# Nanobody design against a Paenibacillus GK1464-like domain-containing protein

Target sequence: MTTTHNASTPLQAIEDELERSAARIMADFAVDSCVAFVGKEKEDRLHAGYSVRRGNDFILIRRLHAATAAGGYRPVEDRWTLEIDNRVAGEGYPDVEAALDAAGIFTRK

Starting nanobody, numbered sequentially like the target: QVQLVESGGGLVQAGGSLRLSCAASGFTISDNPMHWYRQAPGKEREWVAAISISGRSTHYADSVKGRFTISRDNAKNTVYLQMNSLKPEDTAVYYCNVIIFRGDSTAQEYWGQGTQVTVSS

Backbone model:
């Protein structure tokens, strides 16, 4: 009653998209896990991307999103930030694959 | 001031169940994904479970899949870990964890003090 499958909330929509992409990353790259990450900064701003585990390393690949007039969220920048163990390890990556490579995470081939 | 307080740990026999709680203050869990970790004596901290900001997606370490369930109650600002079919290998201190973004887009990680779970054979 409190949740319907016919309409996703704006947060559910971005999470669903990220989960589909996380499954592709998990299939293609040598990681122990990859899950969608969404962290709100403000009501109209969130950081979204992927939480990745390899061994004992916590890896976060994220970019800033802003609320849209249509009620969803979209990236406000095309560049990704890489964090390793909660410290920024690099910024300005053009895609998630570049950030994974910088973290030393290779494809499964 | 961000605070996470775990409770519900204790001593149980193998096969038993426990429900852990993580009460949050100083932020709203409705804005953040939430995680459980554990650390057994002499071992490194390991990730156990995660729940998404909306609560629709949950994820588990292979060692606990099918036995543990993470859930959230945003009205109580509390996250739960239901642990069933407990094994001696589940003996550990259990911690909840959150990463919070501040207005300057920096992230800060917070941990609770932990709650001890001991599973006797």

None of these nanobodies has been made or assayed, so all structures and binding effects are computed predictions.

## CDR2 at the target helix and CDR3 at the sheet

The first variant swaps F to V at position 101 and E to Q at position 109, both in CDR3, and is expected to reduce affinity. In the starting design, F101 lies against target F37, G39, E41, H47 and R62, while E109 hydrogen-bonds to target N86. Valine probably covers less of that patch, but the variant has no reliable placement to confirm this. The starting design remains the incumbent.

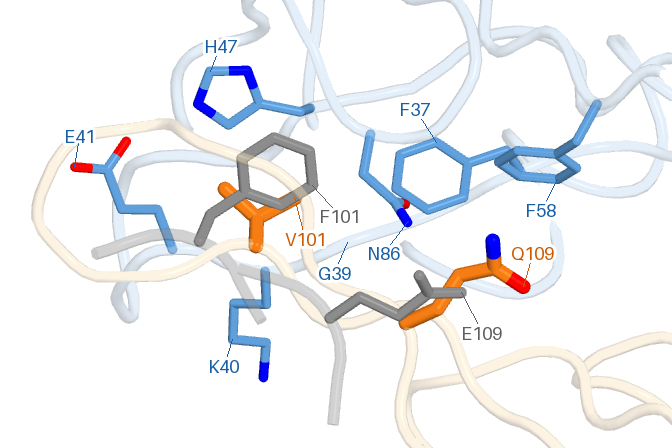
F to V at 101 and E to Q at 109 near target F37, H47 and N86, with old side chains gray, new ones orange and target residues blue. Throughout, dashed lines are the polar contacts of just the one model drawn; only those that persist from model to model count as bonds in the text.

Swapping S to Q at position 57 in CDR2 and A to S at position 107 in CDR3 is predicted to improve binding. S57 packs only against E19 of the target helix, whereas the longer glutamine also reaches E15 and hydrogen-bonds to D16. At 107, a hydroxyl turns a faint contact with target E83 into a hydrogen bond. Either could help, and both swaps enter the incumbent.

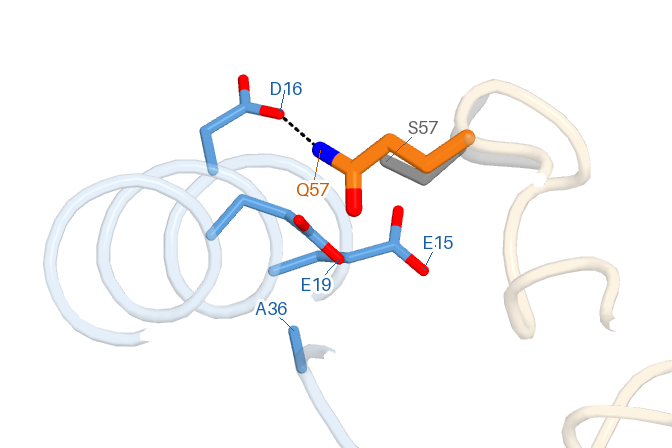
S to Q at 57, with target E15, D16 and E19.

With S to P at position 54 and R to P at position 102, affinity is expected to fall sharply. The incumbent's S54 hydrogen-bonds to target E15 through both backbone and side chain, while R102 only grazes target E41. Proline has neither a backbone NH nor a hydroxyl, which may explain why no dependable binding mode emerges.

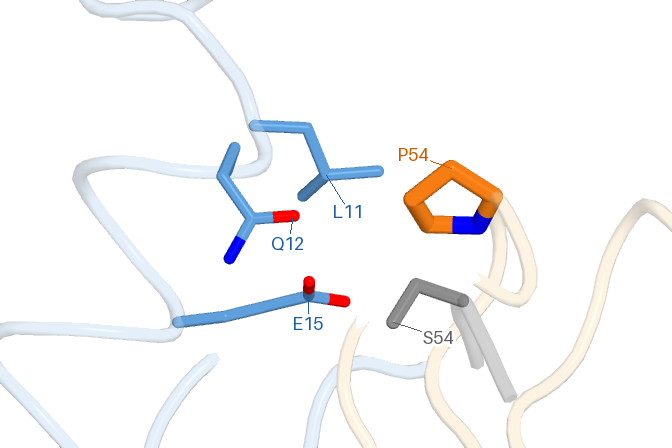
S to P at 54, with target L11, Q12 and E15.

Pairing R to P at position 102 with T to A at position 106 is predicted to impair binding. Neither CDR3 residue makes much contact before or after: P102 leaves target E41, and A106 brushes target R62. Elsewhere, binder D31 loses its backbone bond to target K40, so an indirect effect through loop shape is plausible.

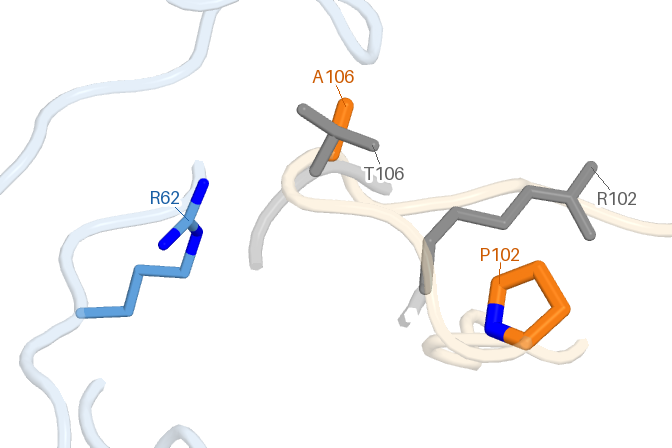
T to A at 106 and R to P at 102, with target R62.

A large drop in affinity is expected from I to P at position 53 together with D to L at position 104. I53 packs against target L11 and V38 and bonds to E15 through its backbone, while D104 scarcely meets target E41. The variant cannot be placed with confidence, but proline would be unable to donate that backbone bond.

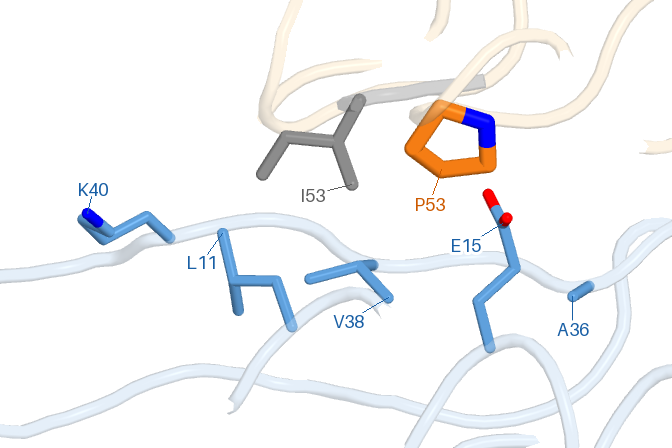
I to P at 53, with target L11, E15 and V38.

## The patches around target F37 and E15

Changing I to V at position 99 and F to W at position 101 is predicted to impair binding severely. V99 still meets target F58, and W101 keeps the phenylalanine's contacts while adding a hydrogen bond to target E41. However, the nanobody shifts, and CDR1 loses contacts with target K40 and F37. A local gain may thus come at the cost of the wider fit.

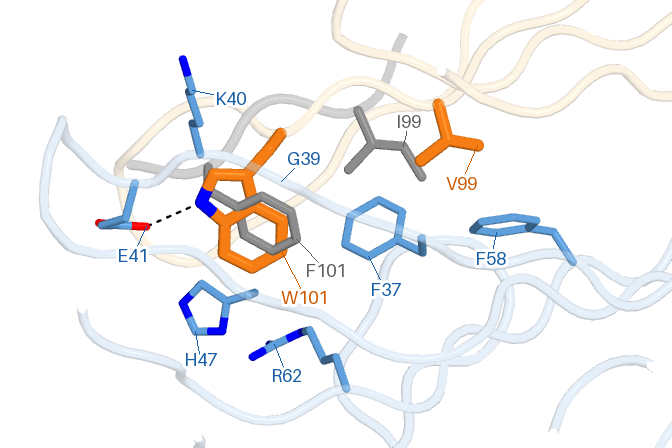
F to W at 101 and I to V at 99, with target F37, E41 and F58.

The combination of S to Q at position 105 and S to H at position 107 is expected to reduce affinity greatly. In the incumbent, S105 hydrogen-bonds to target E41, R45 and R62, and S107 to target E83. Both replacements could disturb these bonds, but without a trustworthy model of the complex the cause stays open.

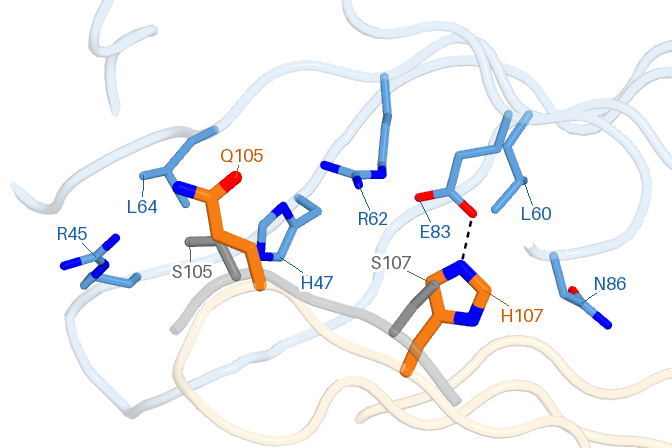
S to Q at 105 and S to H at 107, with target R45, R62 and E83.

When I to P at position 53 accompanies G to E at position 103, binding is predicted to be much impaired. P53 rests against target E15 but gives up the backbone bond and the packing on L11 and V38. E103 stays peripheral, near target E41 and K42. Both variants with P53 fare badly, suggesting that the isoleucine anchors CDR2.

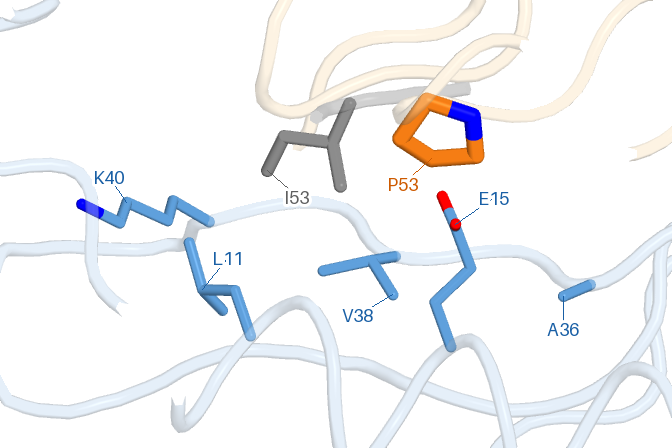
I to P at 53, with target L11, E15, V38 and K40.

F to I at position 101, alongside R to F at position 102, is expected to reduce affinity. I101 keeps most of the ring's contacts but no longer reaches target R62, and F102 skims target E41 just as arginine does. The binder's hydrogen bonds from D31 to target K40 and from S52 to target E15 also disappear.

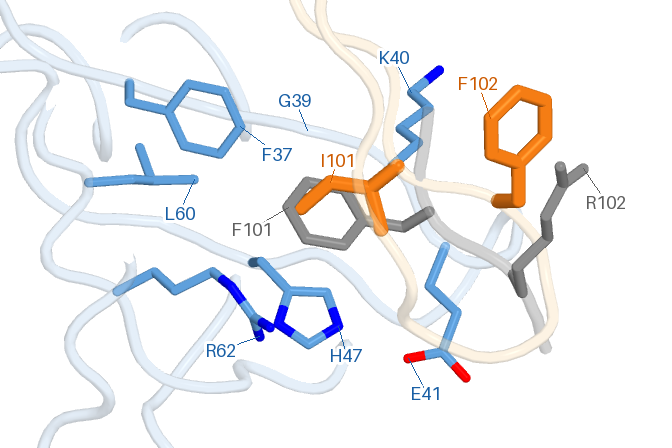
F to I at 101 and R to F at 102, with target F37, H47 and R62.

Reverting Q to S at position 57 while swapping G to E at position 103 is predicted to impair binding. Serine retains target E19 but loses E15 and the bond to D16, which supports a role for glutamine's reach. E103 adds no firm contact and brings negative charge near target E41, so it may share the cost.

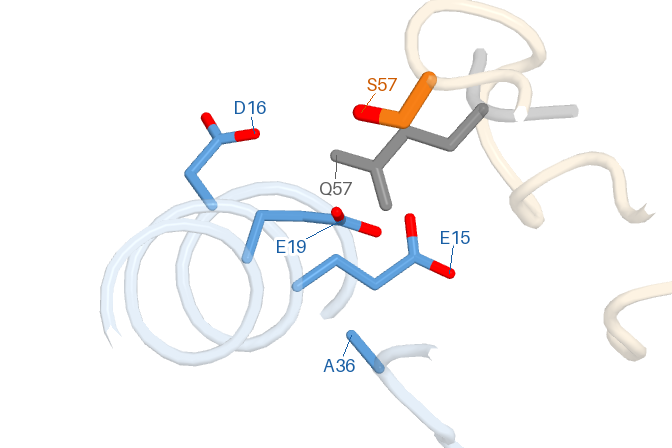
Q to S at 57, with target E15, D16 and E19.

## CDR1 along the target strand and the neighboring loops

Affinity is expected to decline with P to M at position 33 in CDR1 and F to N at position 101. P33 packs against target F37, while M33 spans A36 to V38 and forms a backbone bond with V38. N101 hydrogen-bonds to target H47 but abandons the rest of the ring's patch, and the nanobody shifts. That loss may outweigh the CDR1 gain.

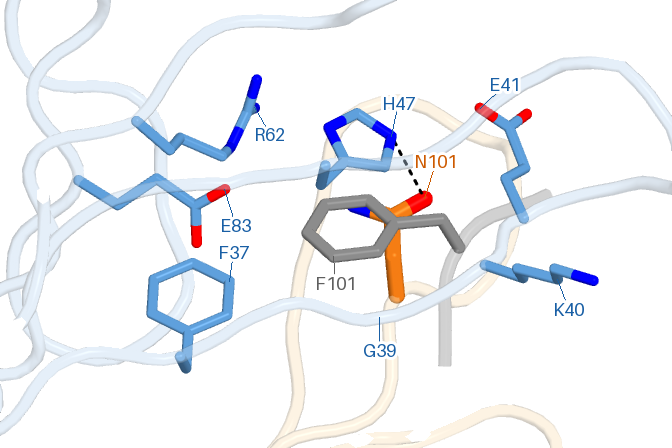
F to N at 101, with target F37, H47 and R62.

A variant carrying D to L at position 31 and S to I at position 107 is predicted to impair binding heavily. Leucine cannot form the salt bridge between D31 and target K40, nor isoleucine the hydroxyl bond between S107 and target E83. No convincing placement results, so the two effects cannot be separated.

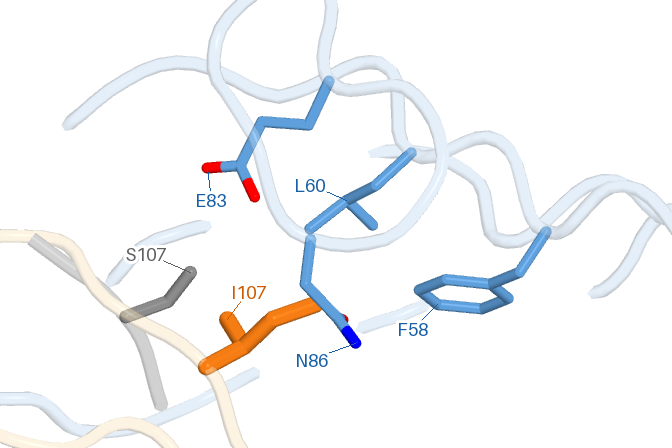
S to I at 107, with target L60, E83 and N86.

Swapping P to S at position 33 and S to Y at position 52 is expected to enhance affinity greatly. S33 trades packing on target F37 for hydrogen bonds to the backbone of V38, through both its own backbone and its hydroxyl. Where S52 meets only target E15, Y52 packs against E15, E19 and A36 and bonds to the A36 backbone, bridging helix and strand. These gains appear to outweigh the lost salt bridge from D31 to target K40. The pair joins the incumbent.

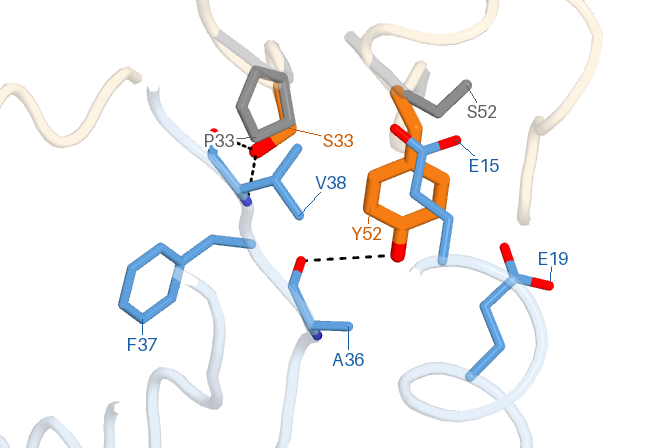
S to Y at 52 and P to S at 33, with the old binder laid onto the new pose beside target E15, E19, A36 and V38.

I to F at position 53 plus I to W at position 99 is predicted to impair binding substantially. F53 keeps the isoleucine's contacts and adds target L46, while W99 holds target L60 but exchanges F37 for N86. Binder Y52 loses its packing on target E19 and its bond to A36, suggesting that the added bulk disturbs the fit.

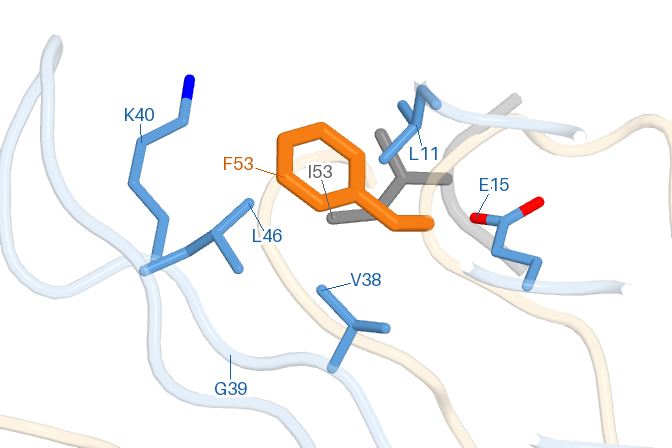
I to F at 53, with target L11, V38 and L46.

## CDR3 around target R62 and the CDR1 and CDR2 contacts

With S to D at position 105 and S to F at position 107, binding is predicted to improve. S105 by now only brushes target R62, whereas D105 forms a salt bridge and a backbone bond with it, despite sitting near the like charge of target E91. F107 packs against target F37, G39, H47, L60 and R62, and its backbone bonds to E83 and N86, the serine's former partners. It takes over much of the patch from binder F101, which leaves F37 and R62. Both swaps pass into the incumbent.

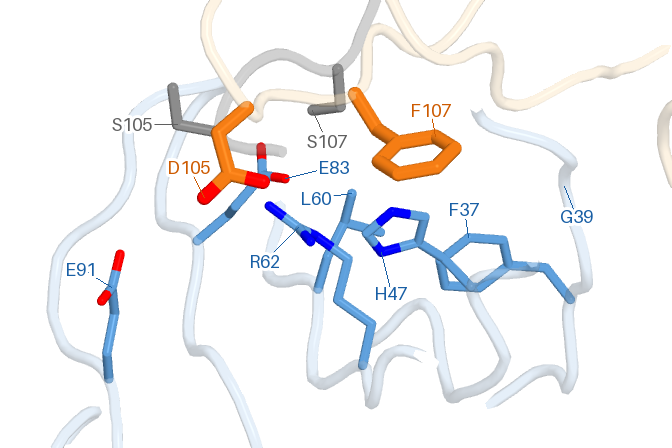
S to F at 107 and S to D at 105, with target F37, L60, R62 and E91.

Y to S at position 52 with R to S at position 56 is expected to reduce affinity. S52 hydrogen-bonds to target E15 but lacks the tyrosine's contacts with E19 and A36, and S56 loses the arginine's bond to target Q12. The short side chains probably leave the helix less well held.

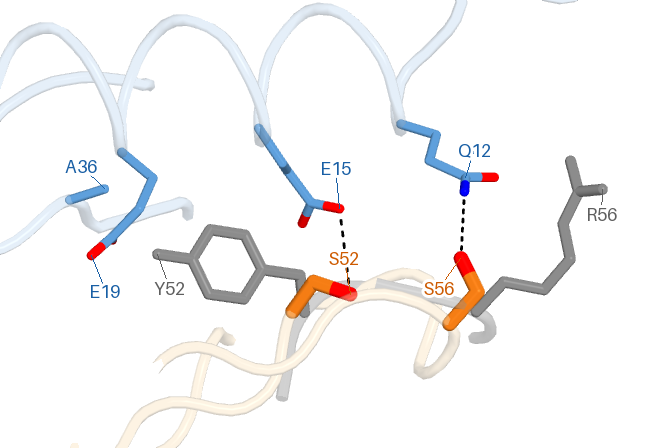
Y to S at 52 and R to S at 56, with target Q12, E15, E19 and A36.

Binding is predicted to be impaired by H to K at position 59 and I to V at position 99. Lysine packs against target E19 as histidine does, with no new salt bridge. V99 keeps target F37 and F58 but falls short of L60, a plausible cost of the smaller side chain.

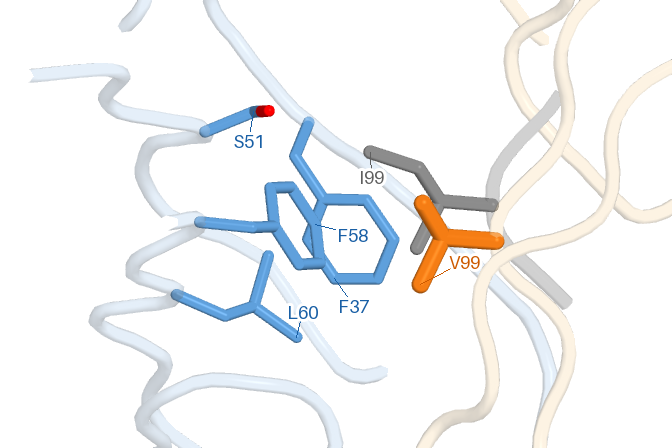
I to V at 99, with target F37, F58 and L60.

Reverting S to P at position 33 and Y to S at position 52 is expected to reduce affinity sharply. P33 merely grazes target A36 and V38, with the hydrogen bonds gone, and S52 meets only target E15. Binder D31 also loses its backbone bond to target K40. The serine and tyrosine pair thus seems to remain important alongside the altered CDR3.

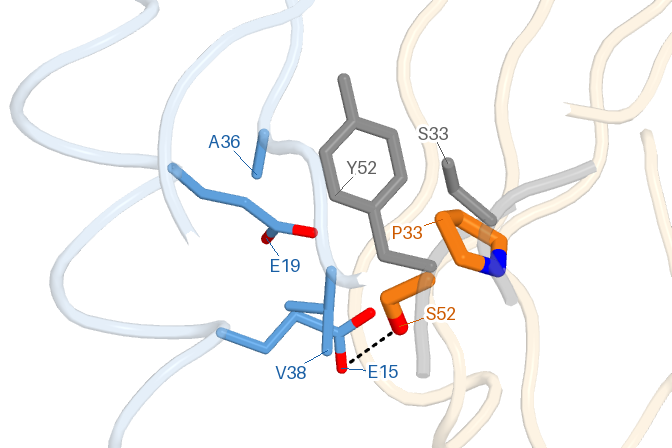
Y to S at 52 and S to P at 33, with the old binder laid onto the new pose beside target E15, A36 and V38.

The swaps S to A at position 33 and T to A at position 106 are predicted to impair binding. A33 keeps the backbone bond to target V38 but lacks the hydroxyl's bond. A106, like threonine, makes only light contacts, though binder D105 next door loses its salt bridge to target R62. Either loss could account for the result.

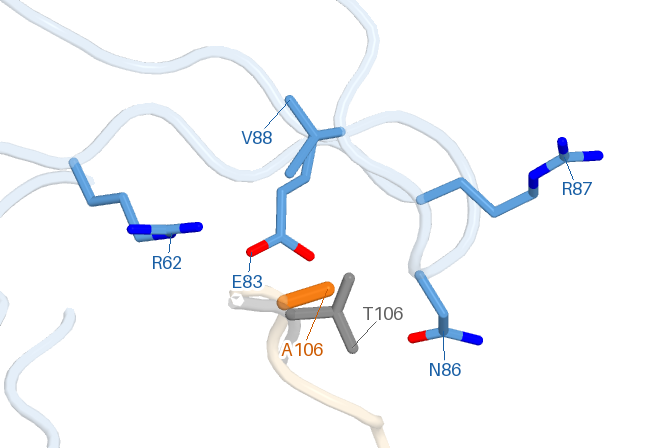
T to A at 106, with target R62, E83, N86 and V88.

## What the target wants from a binder

The best design overall carries S33, Y52, Q57, D105 and F107, and is predicted to bind far better than the starting nanobody, with a confidently modelled interface.

Final sequence: QVQLVESGGGLVQAGGSLRLSCAASGFTISDNSMHWYRQAPGKEREWVAAIYISGRQTHYADSVKGRFTISRDNAKNTVYLQMNSLKPEDTAVYYCNVIIFRGDDTFQEYWGQGTQVTVSS

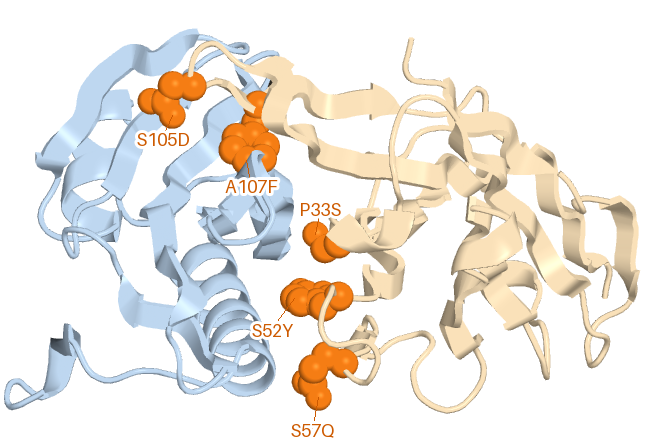
The final complex, with the target pale blue, the binder pale orange and side chains that differ from the start as orange spheres.

Because swaps come in pairs, preferences at single positions are inferences. Along the target strand, the predictions favor CDR1 backbone bonds from D31 to K40 and from position 33 to V38, where serine also contributes its hydroxyl. At the acidic target helix, they favor binder Y52 bridging to the strand, I53 packing against L11 and V38, and the hydrogen-bonding side chains of S54, R56 and Q57 facing Q12, E15 and D16.

On the sheet, the predictions favor a mid-sized hydrophobic residue, binder I99, against target F37, F58 and L60, an aromatic ring at 107 over F37, H47 and L60, and an acid at 105 beside R62. They disfavor proline at binder positions 33, 53 and 54, where backbone hydrogen bonds are at stake, as well as shortened side chains at 52, 57 and 99 and added bulk at 53, 99 and 101.